A helical minibinder against a clostridial YbaB/EbfC protein

How does a small protein hold on to a stretch of helices rich in leucine, isoleucine and phenylalanine, with amides and charges scattered along its edges? It has to cover the greasy side chains without stranding the polar ones. That was the problem posed by this site on a YbaB/EbfC family nucleoid-associated protein from Clostridia. Nobody measured binding here, and every structure and effect described came from a computer prediction.

The target sequence was: MSIPETQSMAQVFINKLLKKLDKQLEGKQVEGSSGNGAVRIVISGQFRVLGVKISPRLGRDNEQLERLVAAAVDDALLKGNELLRSEAQKLLGS

The starting binder, 92 residues long, was: SAAEAAAFFEAVFDEVESRVAGSSDPREQIRLYQIFLVYFALAIRRAASSSSSDDDDSSSLVASLLRIYRRLEERKMRLKRSLARSDFDRRQ

Predicted structure:
Amino acid sequence: MSIPETQSMAQVFINKLLKKLDKQLEGKQVEGSSGNGAVRIVISGQFRVLGVKISPRLGRDNEQLERLVAAAVDDALLKGNELLRSEAQKLLGS
Amino acid sequence: SAAEAAAFFEAVFDEVESRVAGSSDPREQIRLYQIFLVYFALAIRRAASSSSSDDDDSSSLVASLLRIYRRLEERKMRLKRSLARSDFDRRQ
């Protein structure tokens, strides 16, 4: 098998894999949170922010709010990465 | 054959690098590396599991896959350092 044929096969494989993974992630989301749920951030499997909820019980301390939002974002990104890894393993590991 | 499998895995690695190079979106670049690190890790497991003996063909394929995996991991780490440096030059 020639180098151009092998490259073409690899391109087809990668396109099919990425398309299947995108379909697997479609409609999936994760929720990052902080402050025992006081700040919740939902992101899609494509890492787009779908929503932010801030509890009315949270006081008006701006420094606390900023820290909790940063923590919720970090948690959401961690869970989003876990989702991506898990879905790739399901698709490739079976 | 092991030689054909190794050539295919090299072609996959080359195409991933080509797509990362053609992208200007760091999220897309990191995503590609993460997906294909999973791919090559599973390929290594399968190649190592198929080796029921000291078969030279299977050992050569595992070695090739490990080299590819380490190379891909290094590229991801280099990308992450590049992104951190870009962010760093904005500090107060």

The binder met the target with its first two helices. Its first helix lay along target residues T6 to N15, while its second reached from target F13 and L18 across to L84 and L92. Each design was made from the best sequence so far, the parent sequence, and compared with it. All mutations were in the binder.

The first design, V12F, was predicted to impair binding severely. In the parent sequence, this valine on the first helix sat against target A10 and I14; with phenylalanine, the binder could not be placed reliably. The ring was probably too large for the space between the helices.

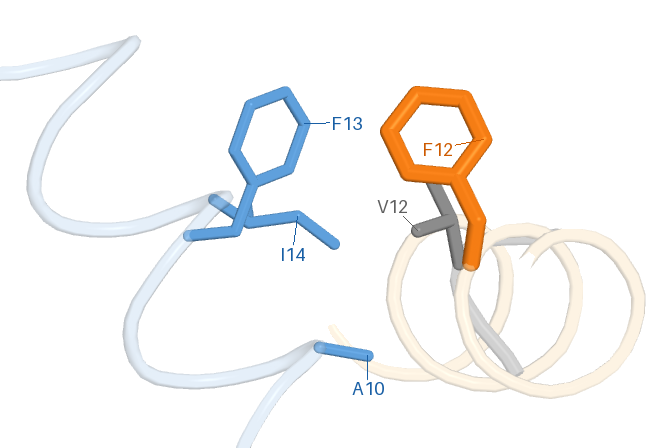
V12F laid onto the parent's pose near target A10, F13 and I14, with the old side chain gray, the new one orange and target residues blue. Here and below, any dashes link polar atoms that lie close in one sampled model; the text follows the consensus of the predictions, so the two can differ.

With R31V+R46D, the modelled interaction got weaker. On the second helix, R31 had formed a salt bridge with target D22 and touched L84, while R46 had hydrogen-bonded to the backbone of target L92. The binder shifted, bringing V31 against target F47 and D46 into a salt bridge with K20. Binder Q34 gained contact with target L84 and R85, but binder L32 and F36 lost target L18 and L17. The new contacts apparently did not repay the old, though neither mutation could be blamed alone.

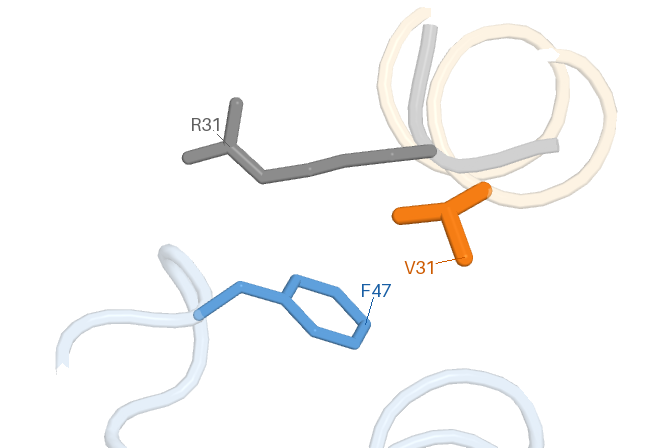
R31V beside target F47, with the old binder laid onto the new pose.

L32A had a strongly negative predicted effect. The leucine, on the second helix, had rested against target L18, and without it no dependable complex emerged. Alanine presumably could not reach far enough to cover that hydrophobic neighbor.

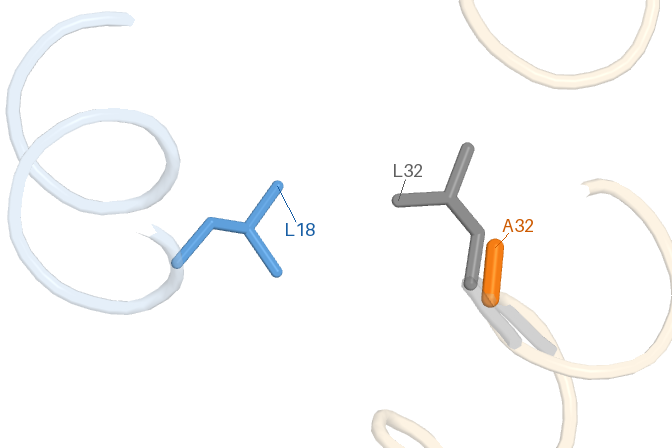
L32A with target L18.

I35L was predicted to improve binding. Isoleucine, in the middle of the binder's contact face, had touched target L21 and L84; leucine kept L21 and traded L84 for L17, L18 and A88. Binder R27 also met target F47, and Q34 met L84 and R85, although binder Y39 lost target L92. Leucine branches one carbon farther from the backbone, which may have suited this hydrophobic patch better. The design became the parent sequence.

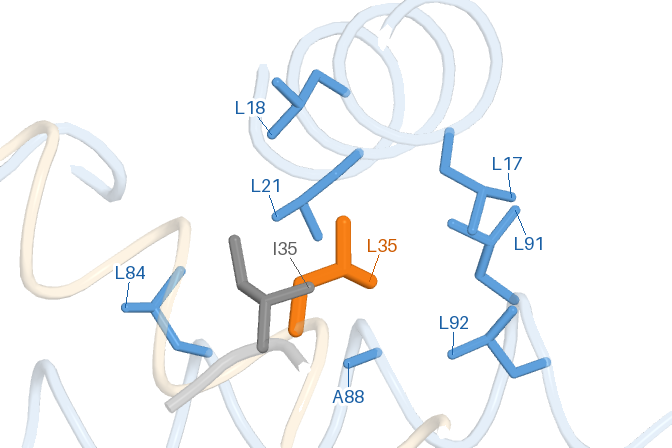
I35L among target L17, L18, L21, L84, A88, L91 and L92.

R31K made the modelled interaction stronger. Lysine kept arginine's salt bridge to target D22 and its contact with L84, and added L21. A likely reading is that the slimmer side chain laid its carbons along the leucines while still delivering a positive charge to the aspartate. It was carried forward with I35L.

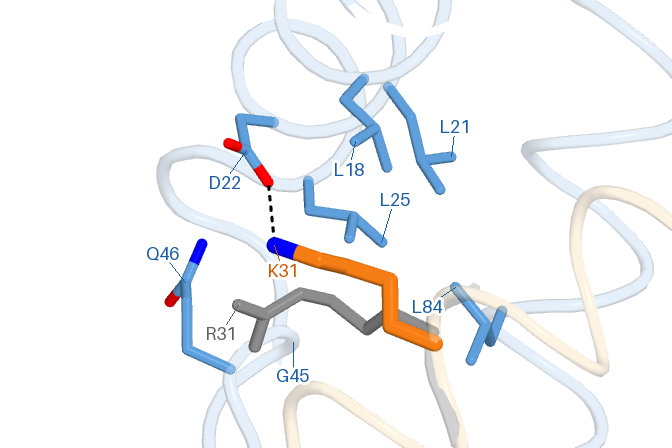
R31K with target L18, L21, D22 and L84.

For V38A, the predicted effect was sharply negative. This valine on the second helix had lain against target R85, A88, Q89 and L92, and the alanine version gave no trustworthy binding arrangement. Losing two methyl groups may have loosened the fit in this parent sequence, though that did not establish a general need for valine.

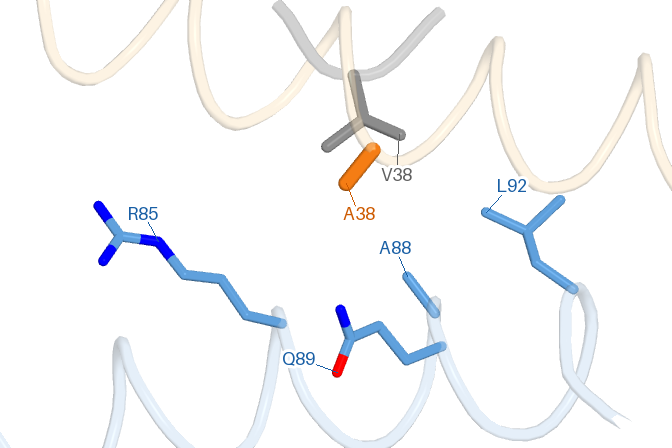
V38A facing target R85, A88, Q89 and L92.

A11L+L32Q was predicted to impair binding greatly. A11 on the first helix had touched target T6, L32 had covered target L18, and now the binder had no convincing position. A polar amide beside L18 would fit the trouble seen with L32A, but the added bulk at position 11 could also have contributed.

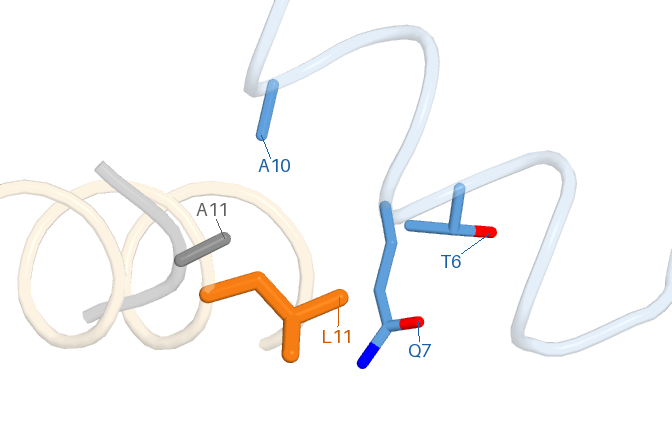
A11L near target T6, Q7 and A10.

The modelled interaction became far weaker with E15D. The glutamate on the first helix had lain along target Q11 and I14, and with aspartate the placement of the binder was uncertain. The charge was unchanged, so the missing methylene probably mattered, both for reach and because aspartate is less comfortable in a helix.

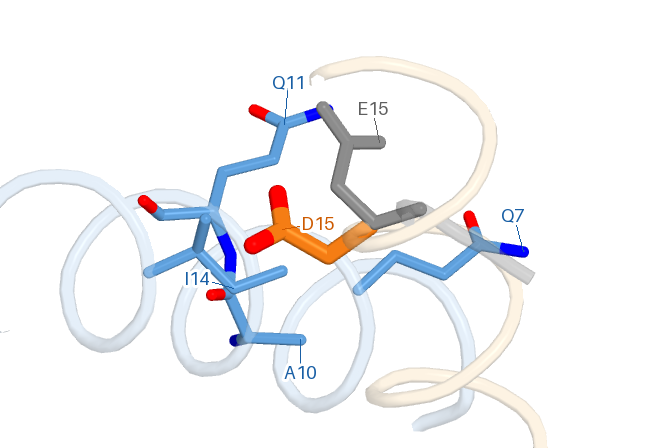
E15D laid onto the parent's pose near target Q7, A10, Q11 and I14.

F36A+V38A had a large negative predicted effect. F36 on the second helix had covered target I14 and L17, whereas A36 made no lasting contact, and A38 retained only target A88. Binder Q34 gained a hydrogen bond to target N81, but R46 lost its bond to the target backbone. Stripping hydrophobic surface from both sides of the helix was the likely cost, in shares that could not be separated.

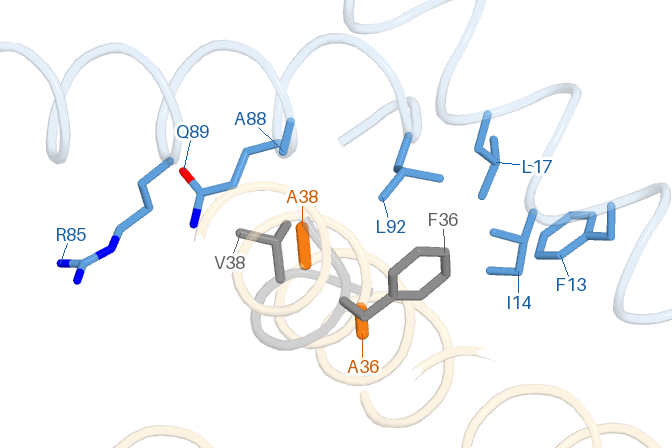
F36A+V38A with target F13, I14, L17, R85, A88, Q89 and L92.

R19P was predicted to impair binding badly. The arginine had leaned on target I14 and hydrogen-bonded to N15; the proline design yielded no credible complex. Proline could not supply that bond and, lacking a backbone NH, may also have distorted the first helix.

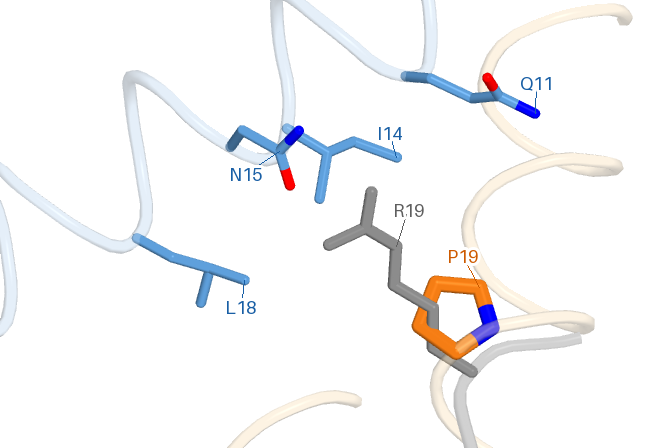
R19P laid onto the parent's pose near target Q11, I14, N15 and L18.

Under V38R, the modelled interaction got much weaker. The valine's contacts from target R85 to L92 gave way to a binder that could not be located with confidence. A long cation may have been crowded against the target helix and repelled by R85.

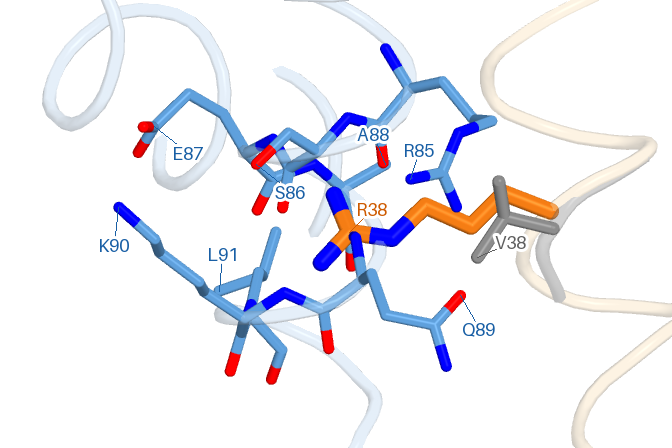
V38R laid onto the parent's pose near target R85, A88 and Q89.

The predicted effect of Q34H+V38A was negative. Histidine kept glutamine's contacts with target L84 and R85 and added a hydrogen bond to N81. A38 held target A88 and Q89 but lost R85 and L92, and binder R46 again lost its backbone bond. The setback was smaller than with V38A alone, so the histidine may have partly compensated.

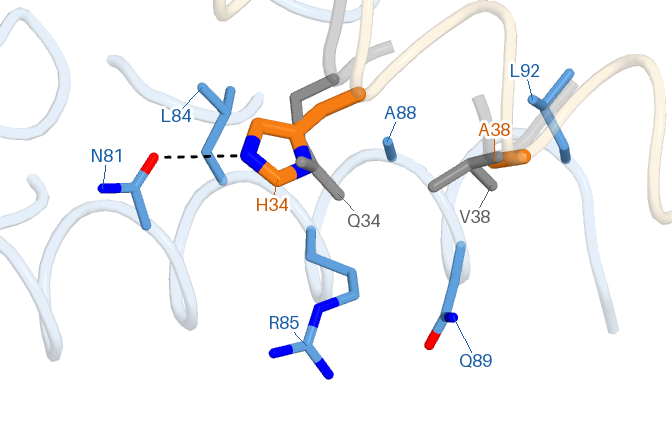
Q34H+V38A with target N81, L84, R85, A88, Q89 and L92.

Q34A left predicted binding about where it was. Alanine still touched target L84 and gave up R85, suggesting that the glutamine's outer atoms added little here. The parent sequence stayed as it was.

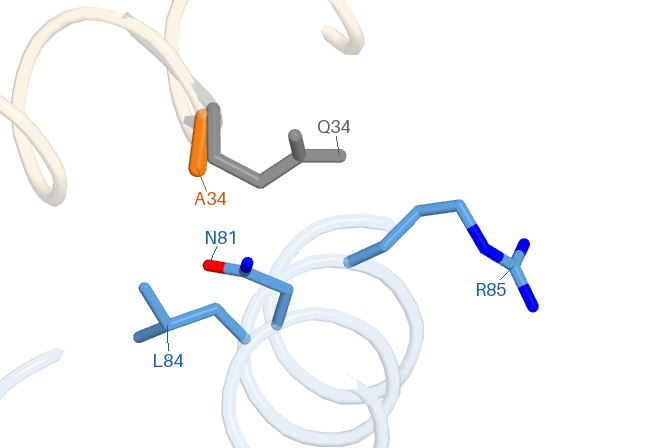
Q34A beside target N81, L84 and R85.

R27Y+D87R was predicted to improve binding. R27, early in the second helix, had touched target F47 and R48, putting two positive charges close together. Tyrosine removed that pairing, lay against the target loop at G45, Q46 and F47, and hydrogen-bonded to the G45 backbone. Binder Q34 let go of target R85 and bonded to both the side chain and backbone of N81. Position 87, on the third helix, made no persistent target contact before or after. Tyrosine was thus the more plausible cause, but it was never tested alone, and both mutations entered the parent sequence.

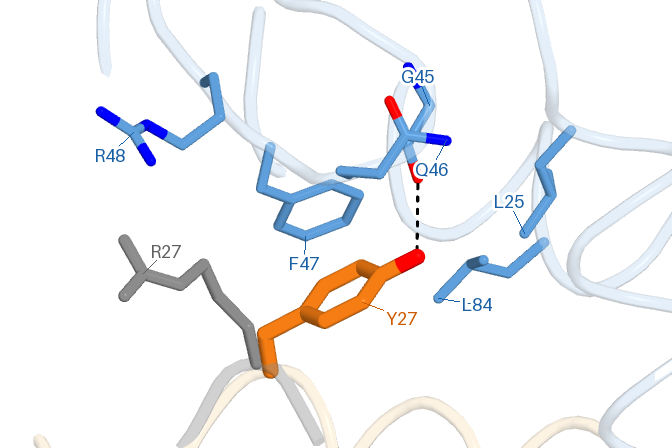
R27Y with target G45, Q46, F47 and R48.

S24D+A84K made no appreciable difference to the modelled interaction. Neither the binder's loop position 24 nor its third-helix position 84 engaged the target, with old or new side chains. Binder E15 lost a hydrogen bond to target Q11 at no evident cost, and the mutations were not kept.

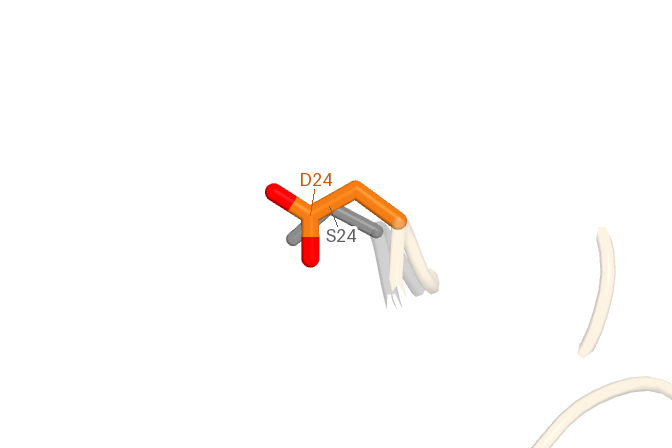
S24D, with no target residue close enough to be drawn.

For V38A+L42S, the predicted effect was neutral. A38 kept target A88 and Q89 but lost L92. Farther along the second helix, L42 had rested on target L92, and serine instead hydrogen-bonded to that residue's backbone. Binder Y27 gained target L84 and Q34 regained R85, while binder L35 lost target A88 and R46 lost its backbone bond. Why was A38 tolerated now? The serine's bond may have compensated, or the parent sequence containing Y27 may have been more forgiving; the contacts did not decide it. Neither mutation was retained.

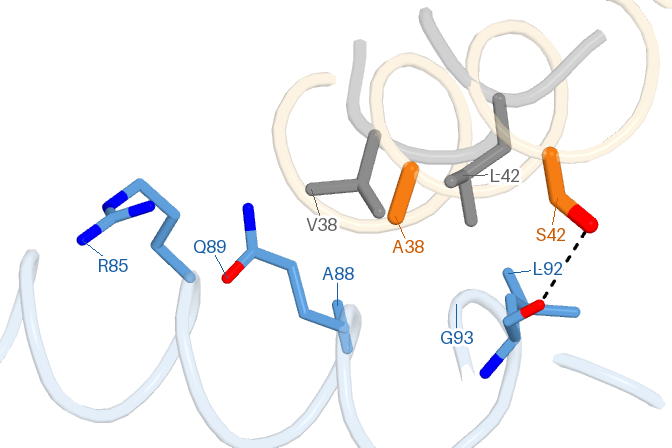
V38A+L42S with target R85, A88, Q89, L92 and G93.

With Q34H alone, the modelled interaction was essentially unchanged. Histidine touched target N81 and L84 and preserved the hydrogen bond to the N81 side chain, though not the one to its backbone. As with alanine, this position seemed permissive, and glutamine stayed.

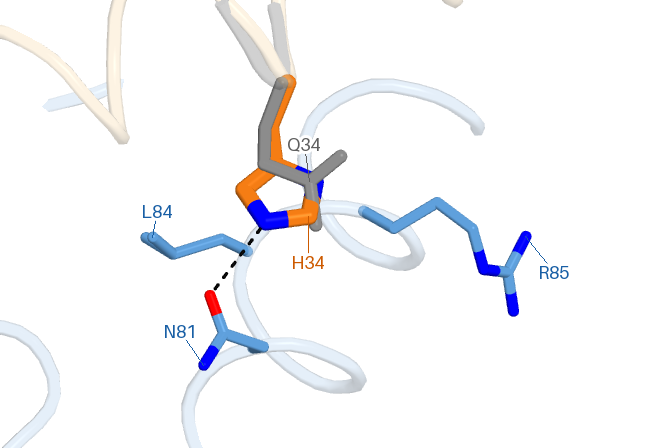
Q34H beside target N81, L84 and R85.

A47V was predicted neither to improve nor to impair binding. Neither side chain at this second-helix position stayed in touch with the target, which probably explained the indifference, and alanine remained.

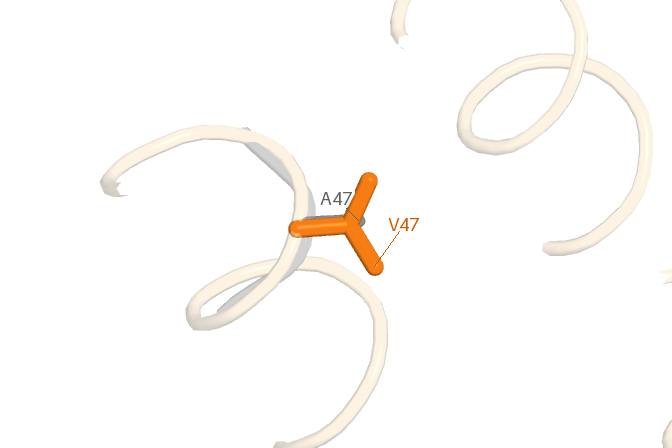
A47V, with no target residue near enough to be drawn.

Y39F had little if any predicted effect. Both rings, on the second helix, contacted target F13 and L92, so the hydroxyl appeared dispensable. The bond between binder E15 and target Q11 disappeared again, and the mutation was not adopted.

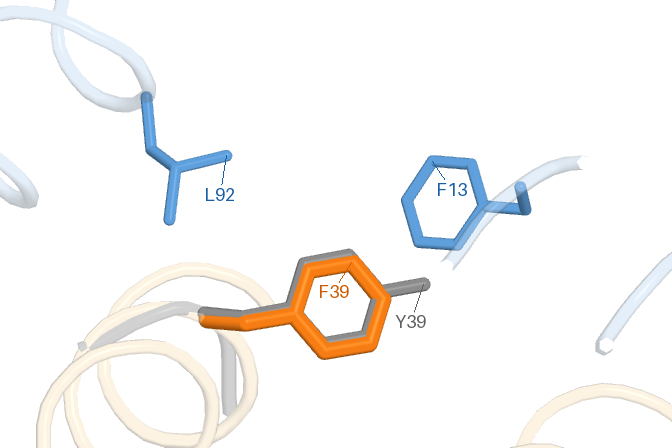
Y39F with target F13 and L92.

The best design overall was therefore R27Y+R31K+I35L+D87R. Its interface was modelled with confidence, and its predicted binding was far better than that of the starting binder.

Its sequence was: SAAEAAAFFEAVFDEVESRVAGSSDPYEQIKLYQLFLVYFALAIRRAASSSSSDDDDSSSLVASLLRIYRRLEERKMRLKRSLARSRFDRRQ

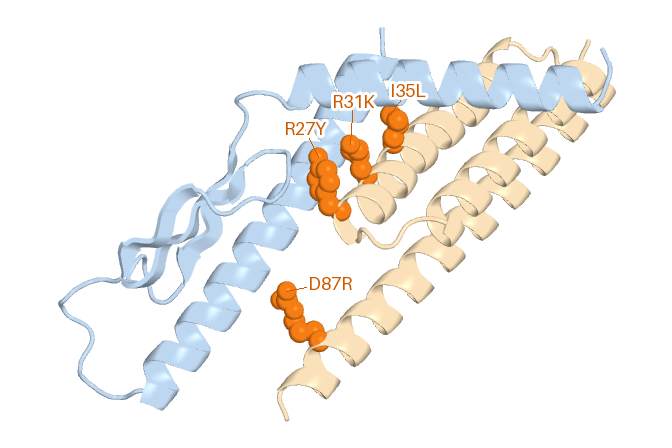
The whole final complex, with the target pale blue, the binder pale orange and the side chains that differ from the start as orange spheres.

What, then, did this target want? The predictions favored a hydrophobic center on the binder's second helix: leucine at 35 among target L17, L18, L21, A88 and L92, and leucine at 32 against L18. Beside these, the best design kept F36 over target I14 and L17, and either aromatic ring served at 39. At the edge, they favored lysine at 31, pairing with target D22, and probably tyrosine at 27 against the G45 to F47 loop. On the first helix, they preferred compact valine at 12, the longer acid at 15 and arginine over proline at 19. Valine was the safest choice at 38, where alanine was tolerated only alongside L42S in a later parent sequence, while position 34 accepted several side chains.

The predictions argued against a bulky ring at 12, arginine at 38, trimming the leucine at 32, and giving up the arginines at 31 and 46 together for valine and aspartate. Above all, they favored covering the target's leucines with well-fitted hydrophobic side chains and meeting its polar rim with complementary groups.